Designing a minibinder against ribonuclease VapC

Our target is ribonuclease VapC from Pseudomonadota: MPATSRRLLLDVNVWVALLDEQHVHNQAAIALWQRPGLRIATCPLTENGALRICAMPGLGRGRPASLATIRAAMQRACGDVDHQFWPDALSLIRGDALDFSRISGHNQITDAYLLALAVHHGGALASFDQRIALSAVRSATPDHLLLL

The minibinder starts from this sequence: MLLGVRLRFTYRRYRDKDGRRRARVIARLFNEATGRVYFTDTFSIPLPDHVKTPGEVRIVAGVEYIVQIMSRDPREKIEEALRRQ

Structure prediction before any mutation:
Amino acid sequence: MPATSRRLLLDVNVWVALLDEQHVHNQAAIALWQRPGLRIATCPLTENGALRICAMPGLGRGRPASLATIRAAMQRACGDVDHQFWPDALSLIRGDALDFSRISGHNQITDAYLLALAVHHGGALASFDQRIALSAVRSATPDHLLLL
Amino acid sequence: MLLGVRLRFTYRRYRDKDGRRRARVIARLFNEATGRVYFTDTFSIPLPDHVKTPGEVRIVAGVEYIVQIMSRDPREKIEEALRRQ
Repeated sequence: MPATSRRLLLDVNVWVALLDEQHVHNQAAIALWQRPGLRIATCPLTENGALRICAMPGLGRGRPASLATIRAAMQRACGDVDHQFWPDALSLIRGDALDFSRISGHNQITDAYLLALAVHHGGALASFDQRIALSAVRSATPDHLLLL
Repeated sequence: MLLGVRLRFTYRRYRDKDGRRRARVIARLFNEATGRVYFTDTFSIPLPDHVKTPGEVRIVAGVEYIVQIMSRDPREKIEEALRRQ
């Protein structure tokens, strides 16, 4: 099953691109939203990350955008499509989802977790980050990752 | 993927006849390289009390445009506009 037909766990960078009109990837994020039959997921880490980063001063020149506004925008977008919330289901210190010998830096852990969570739910991770390492997630295939 | 095609929002705040805060939004779909405007939409959005800054208005406008107004792929809108010349 190709990634384009799976439920897409949207990485934080996708939410940032969608909500920022001036983002270099804004048009690509909007195009994703226009796909017929789009199914998305969020999880605790992506909701937390999107709220925190979209509310930072760099997004809304001058005063930062309020958390209430970012939350409402995410709710509105999720309500437009088939959305699921995926609770955390994986322990990185118990089990065998990640191959830690293939994780070279501390900054790769969150991306590897999100990809593993998408595999666990039979979905795909959608992200603009071309450096996500499939080999760090034991059960991941190219069909589990949608690079935007 | 629509290379070089962008959305741009401008707006004016107003109050409706019931006194509720709103913004009238003009959305333009344009070619970034040439500046040609392919499509213009105008719509109104509510401005809840937590929406205060221009950046916040644009966030609300962007989501409402996607949800309420844009029922077609941007490529289809461009093609339709070209056919109407």

Nothing here comes from the bench: every structure and every effect on binding is a prediction.

We begin with V63L, in the binder's first helix, where valine rests against target A73, R76 and A77. Predicted binding by this variant resembles that of the parent sequence. Leucine reaches the same residues, so its extra carbon seems to add little, and we keep valine.

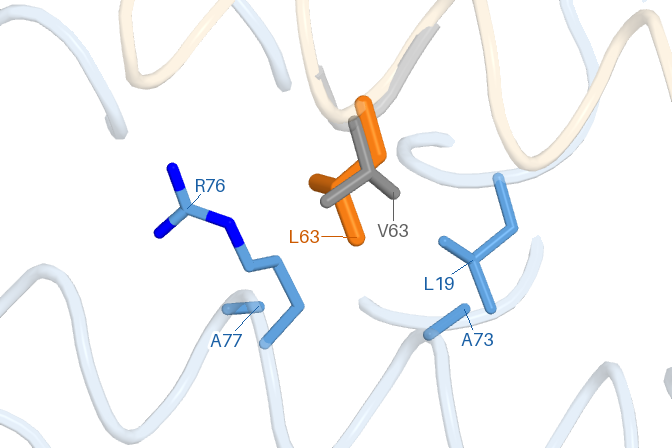
V63L near target A73, R76 and A77, with the old side chain gray, the new one orange and the target blue. Throughout, dashed lines are the polar contacts of just the one model drawn; the discussion ignores those that don't recur across predictions.

Now take R6N, in the first strand, where arginine lies against target Q27. Introducing it greatly raises the predicted affinity. Asparagine only grazes target E21, Q22, H23 and Q27, but binder I59 gains contact with target T69, and binder Y65 with target I30. Perhaps shedding the long side chain lets the helix settle differently. This becomes the parent sequence.

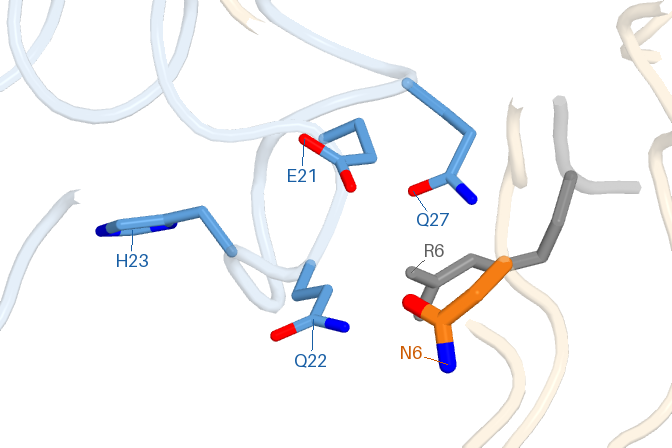
R6N beside target E21, Q22, H23 and Q27.

The next candidate is I59F/E64Q/D73N. Binder I59 touches target T69, E64 forms a salt bridge with target R76, and the D73 backbone hydrogen-bonds to target Q34. When these changes are modeled, the complex is strongly destabilized, with no reliable placement of the binder. A bulky ring or the lost charge pair could be responsible, but we cannot separate the changes.

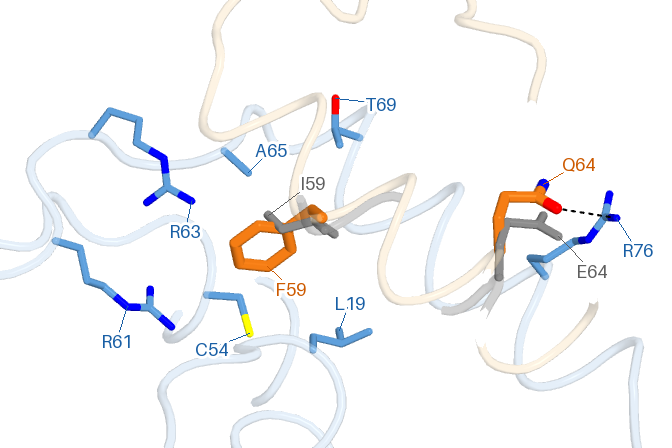
I59F and E64Q, with target residues including L19, A65, T69 and R76.

Consider E56D. This helix glutamate hydrogen-bonds to target S66 and T69 and to the S66 backbone, while touching A65 and T69. Here, predicted binding goes up. Aspartate keeps those hydrogen bonds with a shorter side chain, and binder R58 gains a salt bridge to target D20. A less flexible residue may make the same bonds at lower cost. We carry E56D forward.

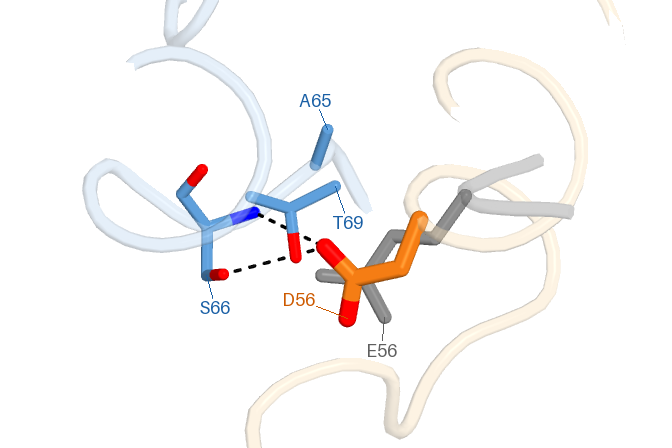
E56D with target A65, S66 and T69.

Next comes V5L/G55A/V60L. All the old residues are at the fringe of contact: V5 with target Q27, G55 with target R63, P64 and A65, and V60 with target T69. The variant's computed binding trails that of the parent sequence. Alanine now meets target P64 and A65, and L60 meets target T69, but binder H50 loses its backbone hydrogen bond to that threonine. The added bulk may disturb the neighbors, though this candidate cannot tell us which change matters.

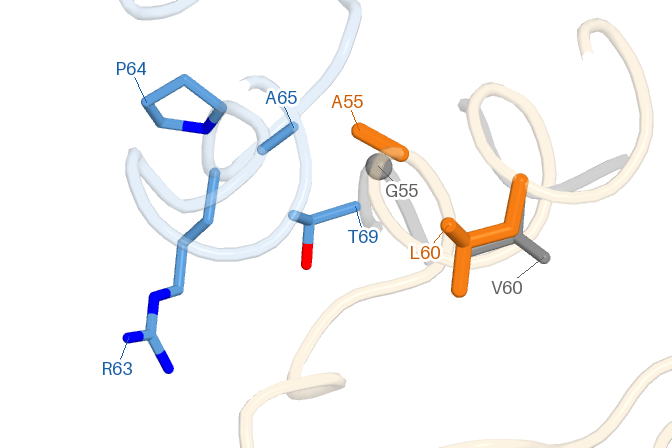
G55A and V60L near target R63, P64, A65 and T69.

So let us look at V60L alone, again replacing the valine that skims target T69. Introducing it lowers the predicted affinity. Leucine presses against T69, and once more the backbone hydrogen bond from binder H50 disappears. The new contact apparently displaces a more useful one, which could also account for the previous result.

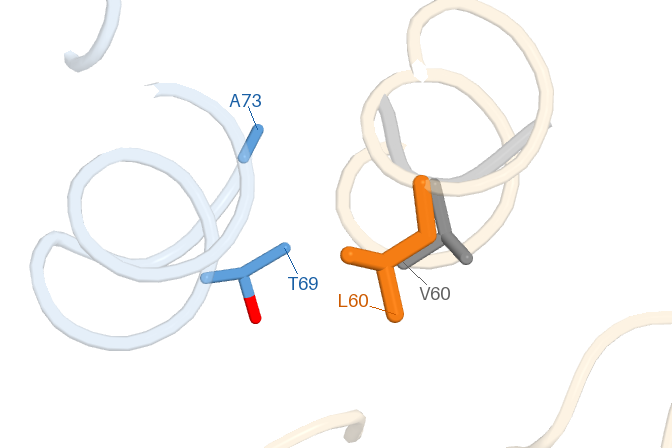
V60L beside target T69 and A73.

P74T takes us to the second helix, where proline sits against target I30 and A31. In the model, the complex is greatly destabilized. Threonine finds no lasting contact with the target. Proline probably supplies both a nonpolar surface and a rigid backbone at this end of the helix.

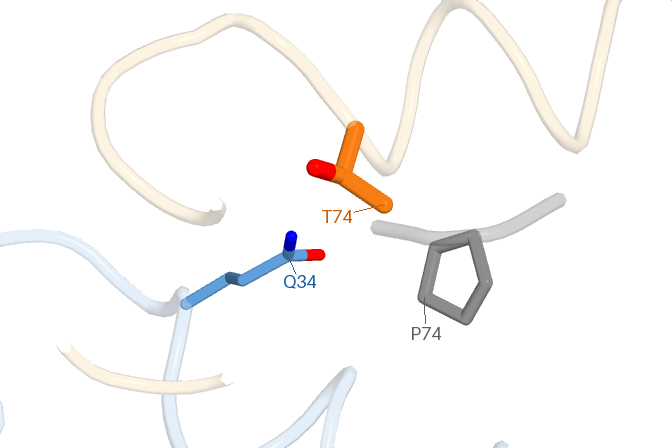
P74T near target Q34, with the old binder superimposed on the new pose.

We return to the valine facing target A73, R76 and A77, this time with V63Y. Predicted binding goes down. Tyrosine adds a hydrogen bond to target D80 but leaves A73, and binder V67 loses contact with target R76 and D80. Since leucine is tolerated here, the site seems to accept a modest aliphatic group, while a large ring crowds out its neighbor.

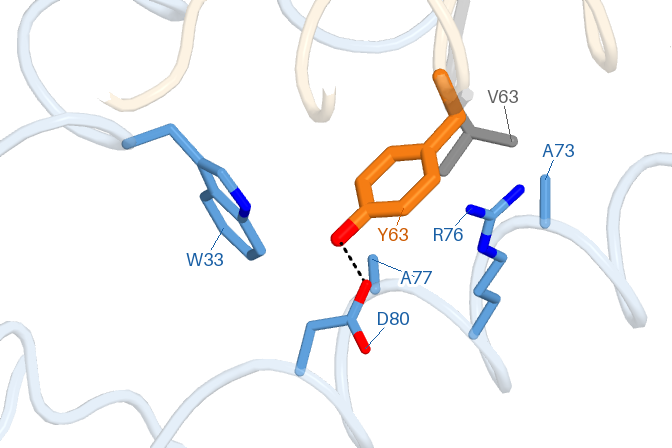
V63Y among target W33, A73, R76, A77 and D80.

With D56H, we replace the aspartate that hydrogen-bonds to target S66 and T69. This variant's predicted binding falls far behind that of the parent sequence, and no dependable bound arrangement emerges. Target S66 lies at the start of a helix, where an exposed backbone amide welcomes a carboxylate. Histidine likely has neither the charge nor the shape to stand in.

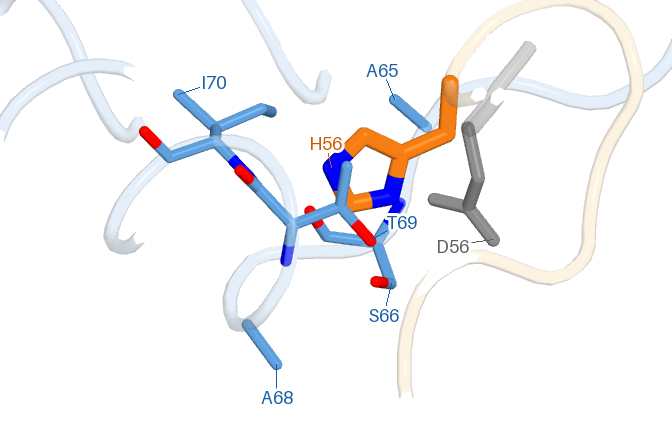
D56H overlaid on the earlier design's pose, near target A65, S66, A68 and T69.

Back on the first strand, we try L7F, where leucine leans on target E21. The change reduces the computed affinity. Phenylalanine keeps that contact and reaches target I30, but binder P74 loses target A31. The ring may be intruding on a patch that the proline already serves.

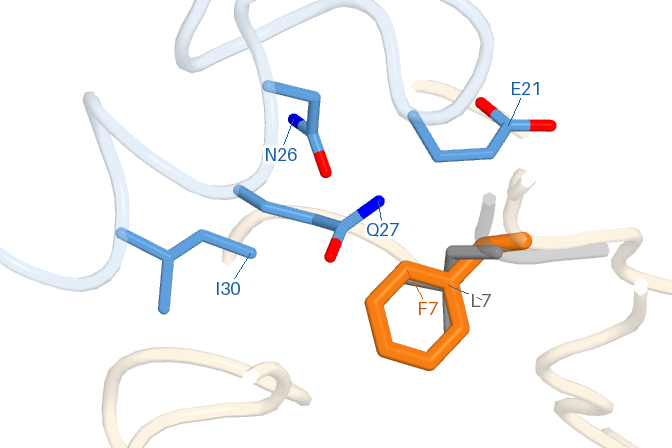
L7F with target E21, N26, Q27 and I30.

Now I66Q. This helix isoleucine nestles against target L18, I30 and W33, and its backbone hydrogen-bonds to target Q34. When glutamine is modeled, the complex is severely destabilized. The backbone bond and the contacts with L18 and I30 survive, but the contact with W33 does not. A polar amide is presumably a poor match for such a hydrophobic patch.

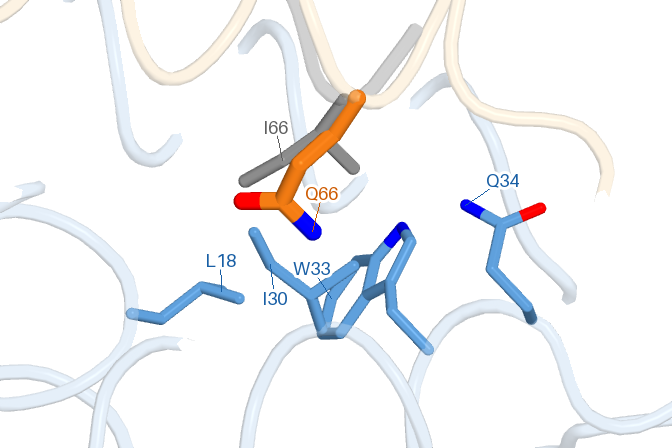
I66Q against target L18, I30, W33 and Q34.

Our next candidate is I59A/E64R/S71L. In the parent sequence, I59 contacts target L19, A65 and T69, E64 pairs with target R76, and S71 brushes target Q34. Predicted binding drops sharply, and the binder has no convincing position on the target. Alanine gives up nonpolar surface and arginine sets like charges together. Either could hurt, but neither is tested alone.

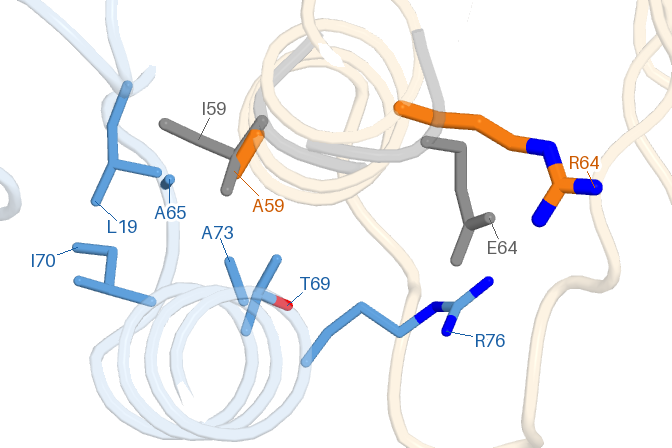
I59A and E64R overlaid on the earlier design's pose, near target L19, A65, T69 and R76.

V5Q changes a strand valine that only just reaches target Q27. The variant is expected to bind less well than the parent sequence. Glutamine makes no persistent target contact, while binder L29 loses target Q27 and binder P74 loses target A31. Valine suits a strand, so it may help by holding its neighbors in place.

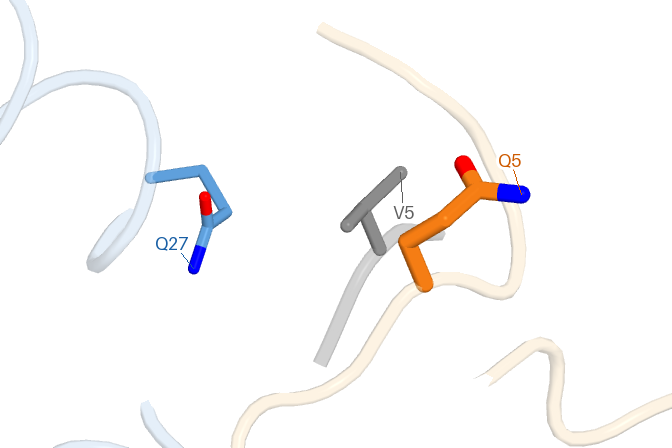
V5Q beside target Q27.

What about V60N, at the valine lightly touching target T69? Introducing it lowers the predicted affinity a great deal. Asparagine does not hold on to the target, binder H50 loses a hydrogen bond to target T69, and binder M70 and P74 both leave target I30. Taken with leucine, this suggests that the position needs to be both compact and nonpolar.

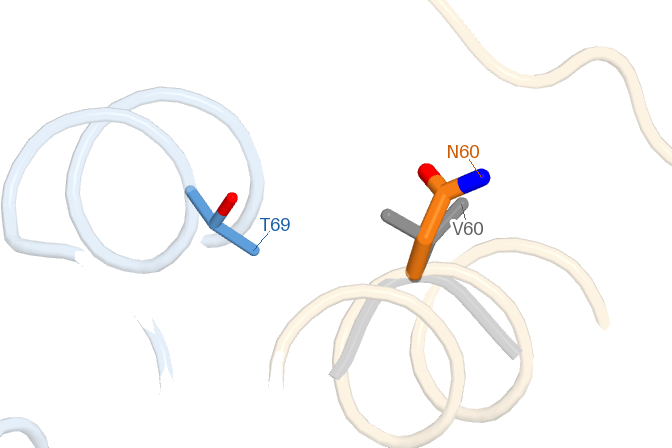
V60N beside target T69.

D56T again replaces the aspartate bonded to target S66 and T69. The modeled complex is heavily destabilized, with no trustworthy pose. Threonine can hydrogen-bond, but it is short and uncharged. Glutamate and aspartate both support the predicted complex, whereas histidine and threonine do not, so the carboxylate appears to be what counts.

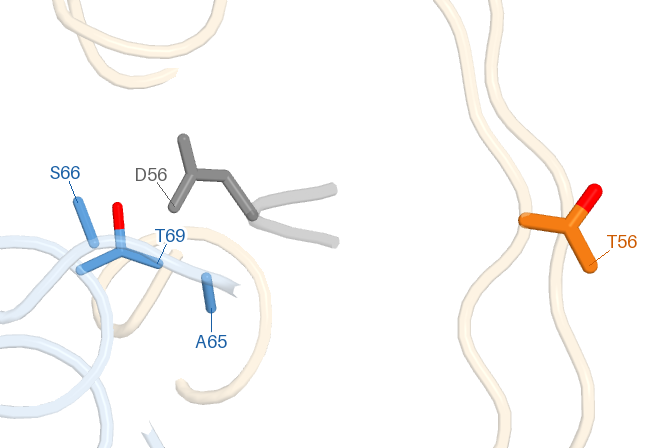
D56T overlaid on the earlier design's pose, near target A65, S66 and T69.

Then we have L3Y/V5P/F9Y. Binder L3 grazes target V24 and H25, V5 grazes target Q27, and F9 rests on target E21. Computed binding declines. Y3 now touches target V24, the P5 backbone hydrogen-bonds to target Q27, and Y9 stays on target E21, but binder L2 and L29 both lose Q27. Proline could distort the strand, although the changes cannot be judged separately.

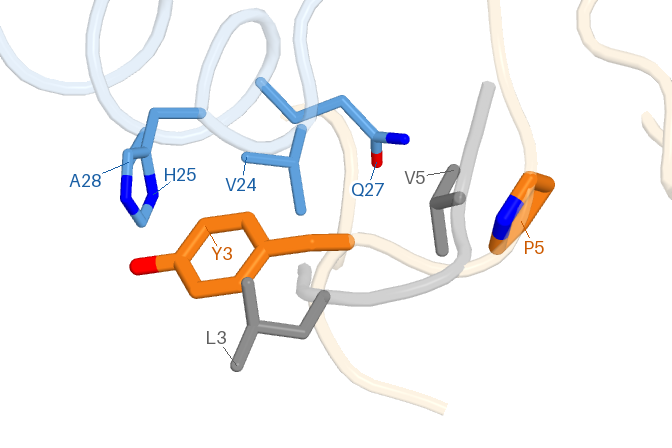
L3Y and V5P near target V24, H25, Q27 and A28.

R58K keeps the charge of a helix arginine that forms salt bridges with target D20 and E21. Predicted binding by this variant is weaker than that of the parent sequence. Lysine retains only the bridge to E21. Arginine's broad guanidinium group is probably better able to span the adjacent acids.

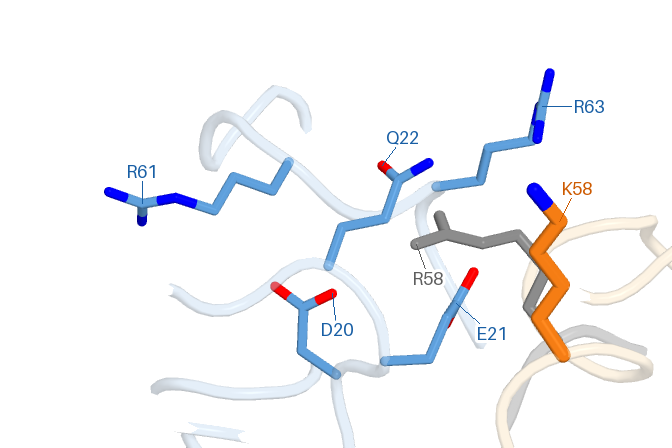
R58K among target D20, E21, Q22, R61 and R63.

R72F sits in the loop after the first helix, where arginine hardly reaches target Q34. Introducing it lowers the expected affinity. Phenylalanine makes just as little contact, and the interface offers no clear explanation.

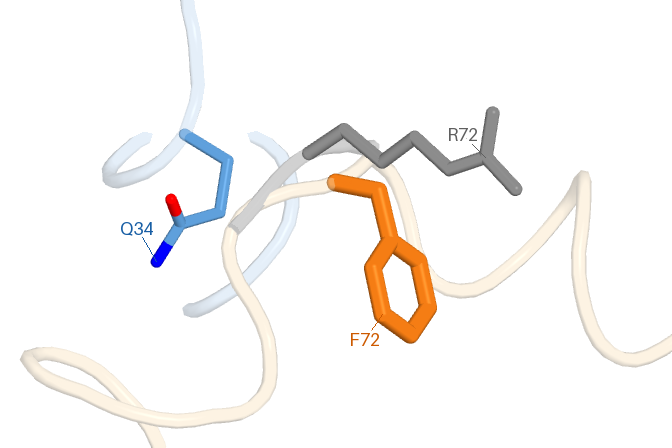
R72F near target Q34.

Now consider G55A/M70R/S71G. Binder G55 skims target R63, P64 and A65, M70 touches target I30 and hydrogen-bonds through its backbone to target Q34, and S71 is at the edge of contact with Q34. When these changes are modeled, the complex is stabilized. Alanine settles against target P64 and A65, arginine forms a salt bridge with target D80, and glycine has no consistent contact, while binder I69 picks up target Q34. The new charge pair and snugger packing are plausible contributors, but no candidate isolates any of these changes. We keep them together.

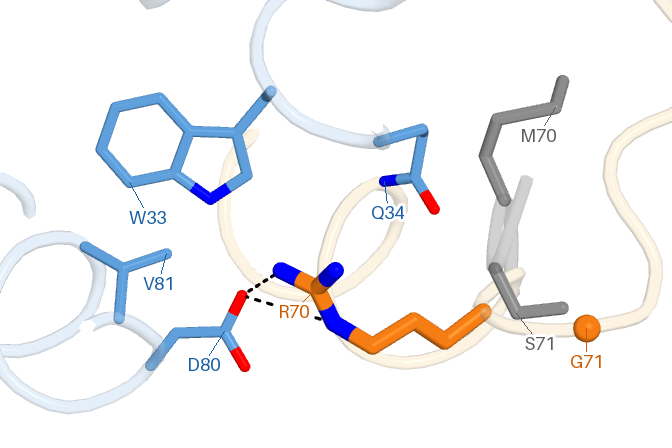
M70R and S71G near target W33, Q34, D80 and V81, with the old binder superimposed on the new pose.

That gives us the best design overall, carrying R6N/G55A/E56D/M70R/S71G. Its interface is confidently modeled, and it is predicted to bind far better than the starting design.

Here is its sequence: MLLGVNLRFTYRRYRDKDGRRRARVIARLFNEATGRVYFTDTFSIPLPDHVKTPADVRIVAGVEYIVQIRGRDPREKIEEALRRQ

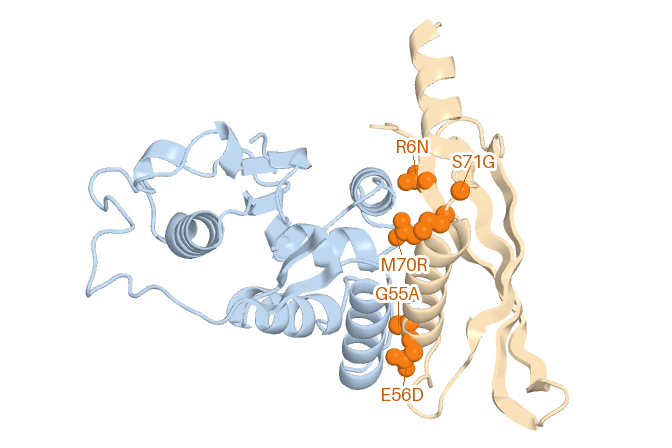
The final complex, with the target pale blue, the binder pale orange and side chains that differ from the start as orange spheres.

So what does this target want? The predictions favor an interface carried mainly by the binder's first helix. Position 56 needs a carboxylate, preferably aspartate, for target S66 and T69, with binder H50 also bonding to T69. Position 58 prefers arginine, to engage target D20 and E21. Hydrophobic isoleucine at 66 covers target L18, I30 and W33, and valine or leucine at 63 fits against target A73, R76 and A77. Valine at 60 and proline at 74 are worth keeping, and the strand does best with asparagine at 6, valine at 5 and leucine at 7.

The predictions also favor, less certainly because they were only changed in groups, alanine at 55, isoleucine at 59, glutamate at 64 opposite target R76, and arginine at 70 opposite target D80. They argue against polar amides at 5, 60 and 66, aromatic rings at 7, 63 and 72, and extra bulk at 60. On this surface, a side chain that wins a new contact often does so at a neighbor's expense.